Mutating a nanobody against a DUF6966 domain-containing protein

The target was a DUF6966 domain-containing protein from Enterobacteriaceae, possibly one domain of it: MKSDIQVLLNKIIELLVSCNESVWSKKLIYFREQLDSDYEQALLGIRSIFAGAGSFNDLILQNNGKMLREENNALNRLQDELYSLTKAEISARNI

The starting nanobody, numbered sequentially along its chain like the target, was: DVQLQASGGGSVQAGGSLRLSCVASQNIDTSFVLGWYRQVPGSQRERVALIIEDKIHYAGSVEGRFTISRDNAKNSIYLQMNNLKPEDSAVYYCRALYVREYWGQGTQVTVSS

Co-folded model of the target and the binder:
């Protein structure tokens, strides 16, 4: 569902912003806006950020060089949910 | 739509404590990002504390002194503020984020030297 993806993006964006991660938060804000203007392109775009080396899955949240363990655990759970829901939506729409 | 009602502000001397409350008009569960923000006139709202997926995040300036919590039975969010400093003086706003964001009306906190 579109609203479930919007909620997941909002959670991830807030987490990234709270950890001063601006590069990925800006990318996700772009996709969040695109969900309203071109939903199917947004779904394909979101799925694509999980592909390959240097992908969203490789992101490690840190503060002044120190890894943020609990924040990274939360991010990983939210990333998994976002990926799973995006794949399900793409499949349900046959795109 | 979610309506938020903030309360608990007031005047206190430095070193004192206050507890802010924010009551939501409907259930607020783990699918909401919940938080407290504060603002002094002429500045942008500053994030104070967040709850995301039951994990809590504080601004560095308040960590160890402030505690955010929630009571699902009362649809309420709290901010316990201990060891208050004059720089904590601001209007405090609660926020709930789902698909859209919802803000409380604000409650004034004034900390005197």
């Amino acid at each position: 569902m579109k609203s479930d993806i919007q909620v997941l993006l909002n959670k991830i964006i807030e987490l990234l912003v709270s950890c001063n991660e601006s590069v990925w938060s800006k990318k996700l804000i772009y996709f969040r806006e695109q969900l309203d203007s071109d939903y199917e392109q947004a779904l394909l775009g979101i799925r694509s950020i999980f592909a390959g080396a240097g992908s969203f899955n490789d992101l490690i949240l840190q503060n002044n060089g120190k890894m943020l363990r609990e924040e990274n655990n939360a991010l990983n759970r939210l990333q998994d949910e976002l990926y799973s829901l995006t794949k399900a939506e793409i499949s349900a729409r046959n795109i | 739509d979610v309506q938020l009602q903030a309360s608990g502000g007031g005047s206190v001397q430095a070193g004192g404590s206050l507890r802010l409350s924010c009551v939501a008009s409907q259930n607020i569960d783990t699918s909401f990002v919940l938080g407290w923000y504060r603002q002094v006139p002429g500045s942008q709202r500053e994030r104070v504390a967040l709850i995301i997926e039951d994990k809590i995040h504080y601004a560095g300036s308040v960590e160890g002194r402030f505690t955010i919590s929630r009571d699902n039975a009362k649809n309420s969010i709290y901010l316990q503020m201990n060891n208050l400093k004059p720089e904590d003086s601001a209007v405090y706003y609660c926020r709930a984020l789902y698909v859209r964001e919802y803000w409380g009306q604000g409650t004034q906190v004034t900390v005197s030297s």

All structures and binding outcomes described here were computed, and none came from an experiment.

The first round tested L97F in the binder's CDR3 loop, and the predicted strength of binding shrank sharply. Leu97 had rested against Asn10 and Glu14 on a target helix. With phenylalanine, the complex could not be modelled reliably, so there were no new contacts to inspect. A rigid aromatic ring may have been too bulky for the space that leucine occupied.

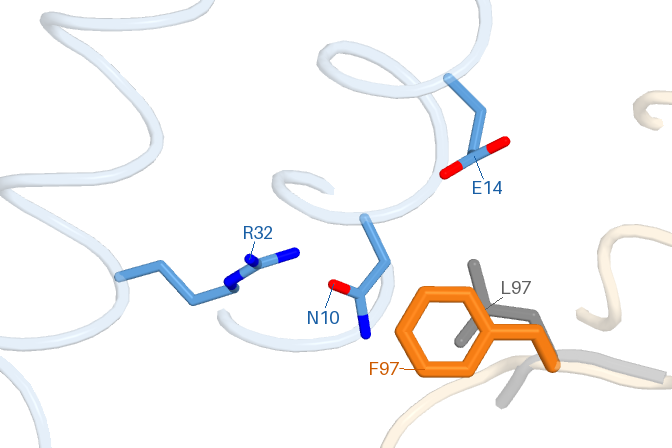
L97F is overlaid on the earlier pose near target Asn10, Glu14 and Arg32, with the old side chain gray, the new one orange and target residues blue. Only one of the repeated predictions is pictured each time, with dashes for its possible hydrogen bonds; the discussion ignores those that don't recur across predictions.

I52Q, in CDR2, left the binder's modelled hold on the target much looser than that of the starting design. Ile52 had lain against the target's Glu14 and Leu15, and the glutamine variant found no dependable placement. Burying a polar amide is costly unless it gains hydrogen bonds, which could explain why glutamine substituted poorly beside a hydrophobic leucine.

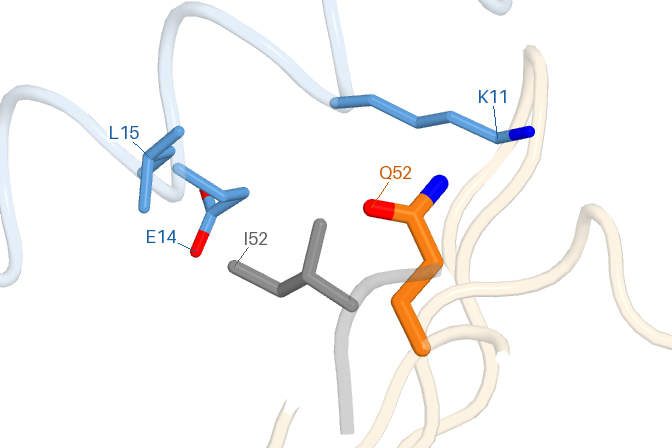
I52Q is overlaid on the earlier pose beside target Lys11, Glu14 and Leu15.

With V99Q in CDR3, the binder was expected to bind less avidly than the starting design. Val99 had touched the target's Ser3 and formed a backbone hydrogen bond to Asn10. Gln99 kept both and also packed against and hydrogen-bonded to target Gln6, so the contacts did not explain the decline. An extra hydrogen bond need not be a net gain, because polar groups give up bonds to water to form it.

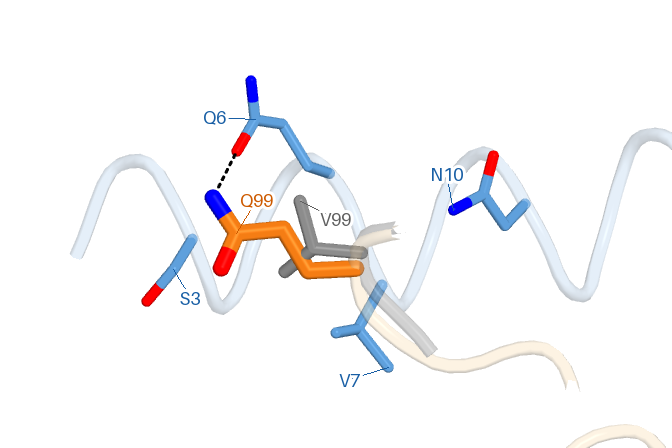
V99Q is shown with target Ser3, Gln6, Val7 and Asn10.

Another CDR3 mutation, R95Q, made the binder stick far less tightly in the prediction. Arg95 had formed a salt bridge with the target's Glu14. Glutamine is shorter and uncharged, so it cannot reproduce that pairing, and the variant had no trustworthy pose. This suggested that the positive charge facing Glu14 helped anchor the binder.

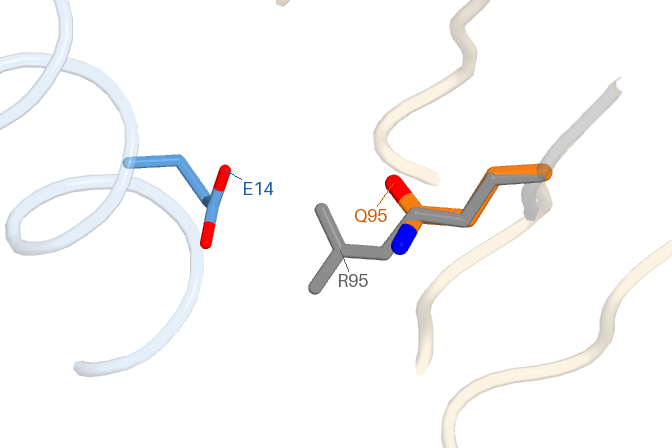
R95Q is overlaid on the earlier pose opposite target Glu14.

The computed outcome of Y98R, also in CDR3, was positive for binding, and this variant became the best design so far. Like the tyrosine before it, Arg98 leaned on the target's Val7 and made a backbone hydrogen bond to Asn10. The hydrocarbon stem of arginine can cover a nonpolar surface while its charged tip stays in water, but the unchanged contacts left the gain unexplained.

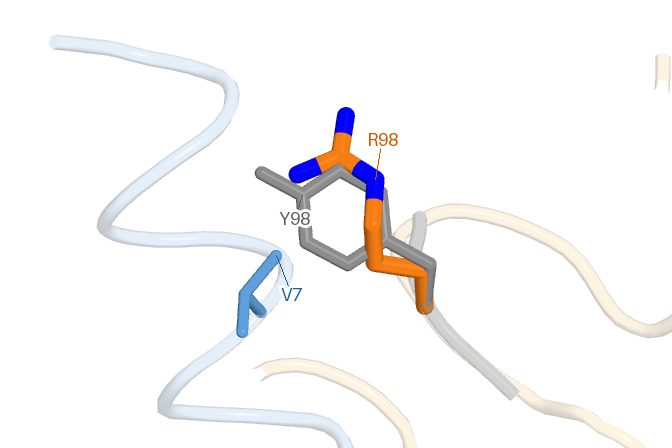
Y98R is shown next to target Val7.

When V33T was added in CDR1, predicted binding fell far below that of the best design so far. Val33 had nestled against the target's Lys11 and Glu14, whereas the threonine variant could not be placed with confidence. Threonine has nearly the shape of valine, with a hydroxyl replacing a methyl group, so polarity was the likelier problem. Lysine and glutamate have nonpolar stems, and valine may have been covering those.

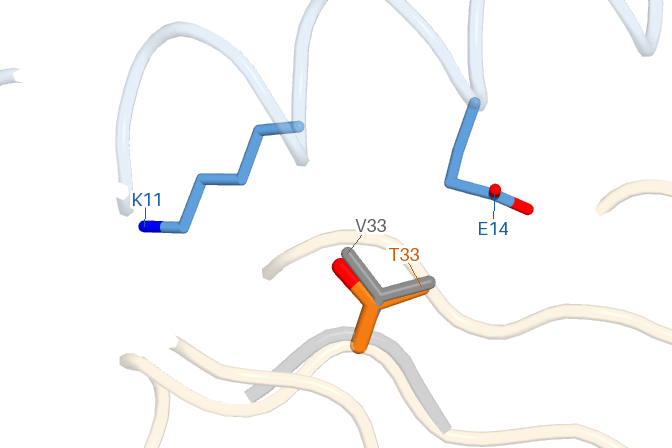
V33T is overlaid on the earlier pose near target Lys11 and Glu14.

L50F, in CDR2, loosened the modelled hold relative to the best design so far. Leu50 had only grazed the target's Glu14 and Ser18. Phe50 pressed against Ser18, while the binder's framework residue Arg47 lost its own contact with that serine. The larger ring may have crowded this part of the interface.

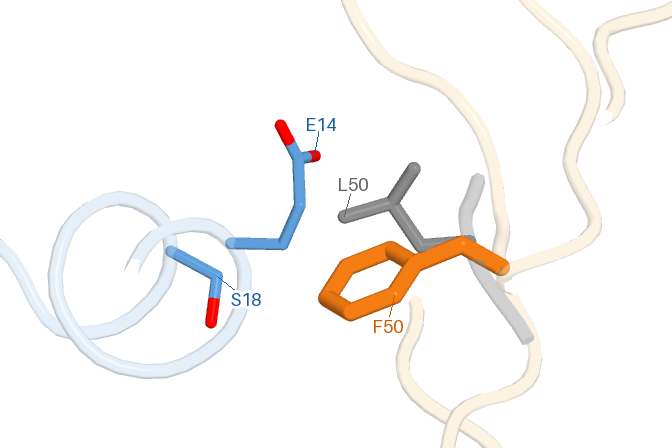
L50F is shown with target Glu14 and Ser18.

The binder carrying L97Q was expected to bind much less avidly than the best design so far. Leucine's packing against target Asn10 and Glu14 gave way to an uncertain pose. Since both an aromatic ring and a polar amide had fared badly here, the site appeared to need leucine's combination of moderate size and nonpolar character.

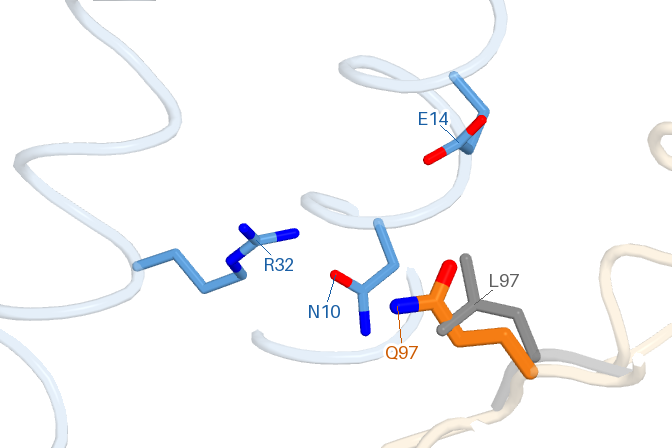
L97Q is shown near target Asn10, Glu14 and Arg32.

S31P, in CDR1, was predicted to make the binder stick far less tightly. Ser31 had merely brushed the target's Val7 and Lys11, yet the proline variant yielded no reliable complex. Proline restricts the backbone and lacks an amide hydrogen, so it may have distorted the loop. That could have disturbed the binder's neighboring Thr30, which made a backbone hydrogen bond to Lys11.

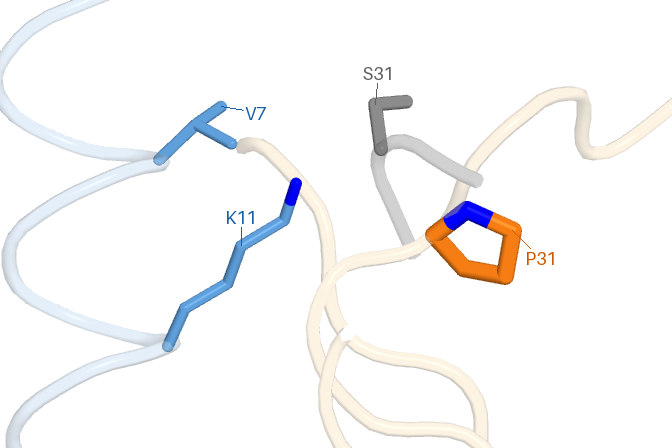
S31P is overlaid on the earlier pose near target Val7 and Lys11.

For L50Y, the computed outcome was strongly negative for binding. Where Leu50 had sat lightly by target Glu14 and Ser18, tyrosine left the binder without a convincing placement. Tyrosine is phenylalanine extended by a hydroxyl, and its larger penalty fitted the idea that room here was limited.

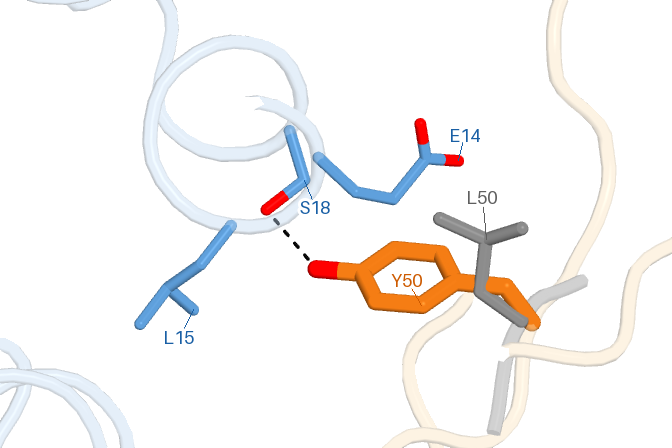
L50Y is shown with target Glu14, Leu15 and Ser18.

For the V33D variant, the predicted strength of binding dropped steeply. Valine's contacts with target Lys11 and Glu14 were again replaced by an unreliable model. Aspartate might have paired with the lysine, but it would also have put negative charge beside the glutamate. Together with threonine, it pointed to a need for a nonpolar side chain here.

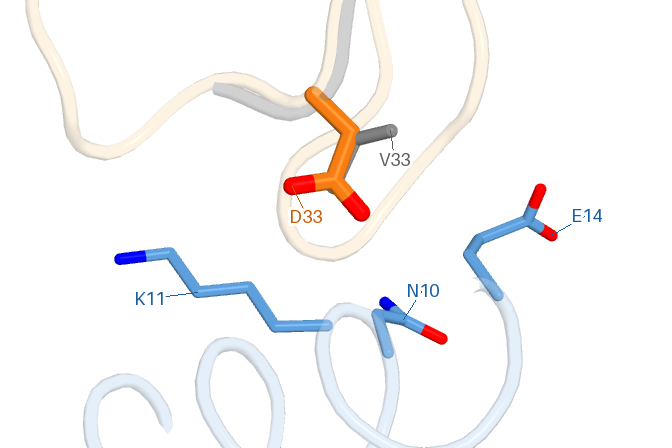
V33D is overlaid on the earlier pose near target Asn10, Lys11 and Glu14.

L50N left the modelled hold about as it was in the best design so far, and Leu50 was retained. Asn50 turned leucine's faint contacts into a hydrogen bond with target Ser18, while the binder's Arg47 again lost its packing on that residue. Because this loss also accompanied phenylalanine, it probably did not account for that earlier decline alone. Size seemed to matter more than polarity at position 50.

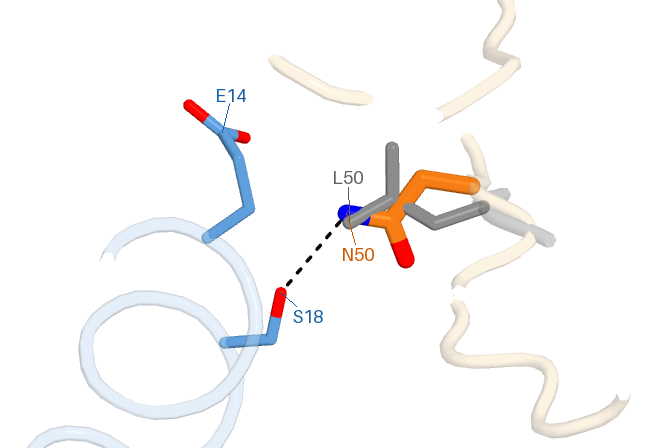
L50N is shown with target Glu14 and Ser18.

With V99I, the binder was expected to bind about as avidly as the best design so far, and the mutation was not kept. Val99 by then touched both Ser3 and Gln6 of the target and still made its backbone hydrogen bond to Asn10. Ile99 did the same. Either branched, nonpolar residue apparently suited this spot better than glutamine had.

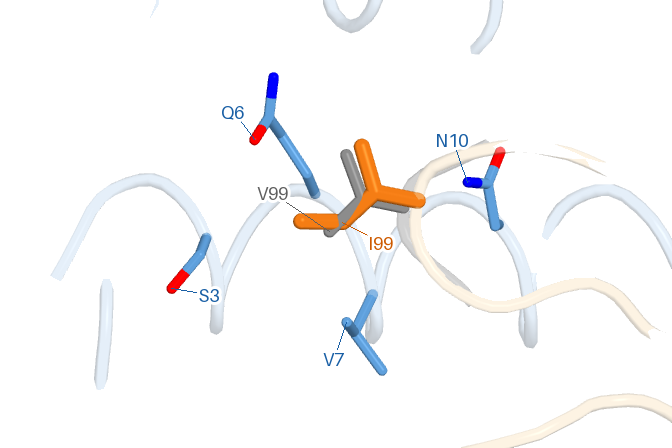
V99I is shown with target Ser3, Gln6, Val7 and Asn10.

In CDR2, E53D made the binder stick more tightly in the prediction, and it joined Y98R in the best design so far. Glu53 had formed a salt bridge with target Lys11 and packed against both Lys11 and Leu78. Asp53 preserved the interactions with the lysine but no longer reached the leucine. The shorter side chain may have held the salt bridge with less flexibility to lose, or kept its charge away from a hydrophobic surface.

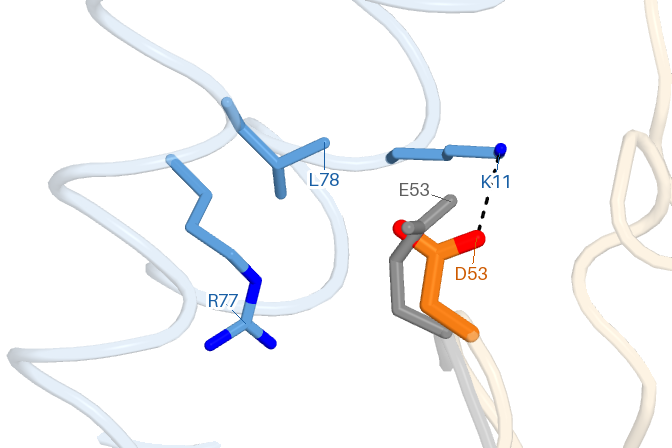
E53D is shown near target Lys11, Arg77 and Leu78.

The computed effect of K55L, in the same loop, was favorable for binding, and it too was carried forward. Lys55 had made only glancing contact with target Glu70 and Arg77, whereas Leu55 settled against Glu70, Glu71 and Ala74 on a helical surface. Elsewhere in the binder, Asp54 gained a salt bridge with Arg77, and His57 regained a hydrogen bond to Glu71 seen in the starting design. Closer packing and the removal of a positive charge near Arg77 plausibly outweighed a drawback: the binder's Asp53 now lay near the like-charged target Glu81.

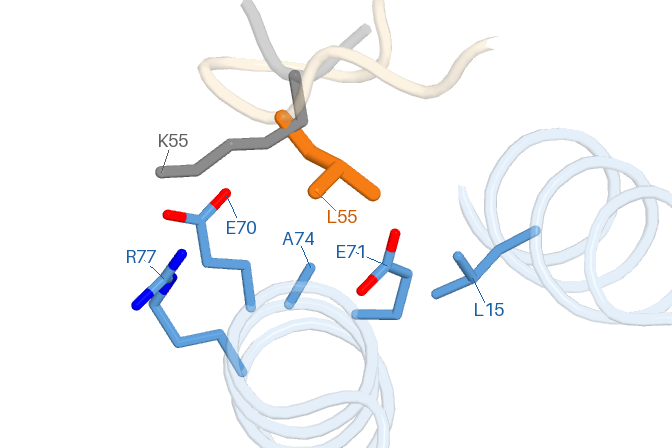
K55L is shown with target Leu15, Glu70, Glu71, Ala74 and Arg77.

For T30M in CDR1, the predicted strength of binding stayed about the same, so Thr30 remained. Both threonine and methionine made a backbone hydrogen bond to target Lys11. A bond formed by the main chain can survive a change of side chain, which probably explained the tolerance.

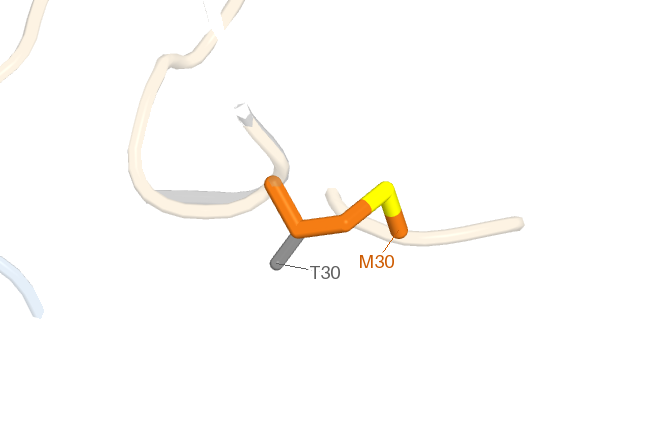
T30M is shown with no target residue close enough to be drawn.

The best design overall combined E53D, K55L and Y98R. It had a confidently modelled interface and was predicted to bind far better than the starting nanobody.

Its sequence was: DVQLQASGGGSVQAGGSLRLSCVASQNIDTSFVLGWYRQVPGSQRERVALIIDDLIHYAGSVEGRFTISRDNAKNSIYLQMNNLKPEDSAVYYCRALRVREYWGQGTQVTVSS

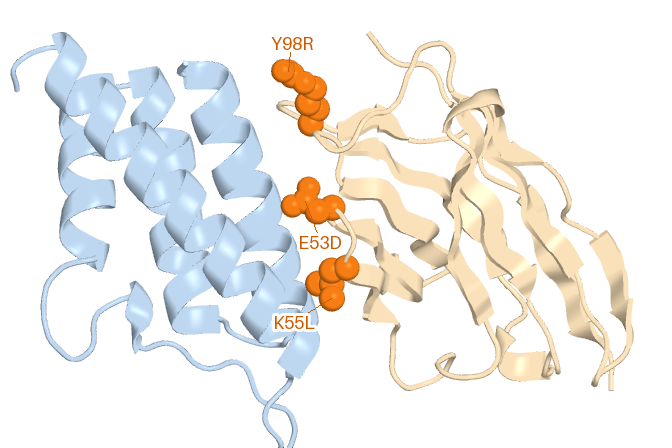
The whole final complex is shown with the target pale blue, the binder pale orange and the side chains that differ from the start as orange spheres.

The predictions favored a binder that gripped the target helix bearing Asn10, Lys11, Glu14 and Leu15 with modestly sized nonpolar side chains, namely Val33, Ile52 and Leu97. They also favored complementary charges, with the binder's Arg95 facing Glu14 and Asp53 facing Lys11. In the final model, binder Arg47 paired with Glu14 as well, and Asp54 with Arg77, though neither was mutated. Leucine at binder position 55 suited the patch around target Ala74, and arginine at 98 was preferred to tyrosine beside target Val7.

There was some latitude in the binder, which accepted threonine or methionine at 30, leucine or asparagine at 50, and valine or isoleucine at 99. The predictions argued against polar replacements at 33, 52 and 97, aromatic rings at 50 and 97, proline at 31, glutamine at 99, and loss of the positive charge at 95.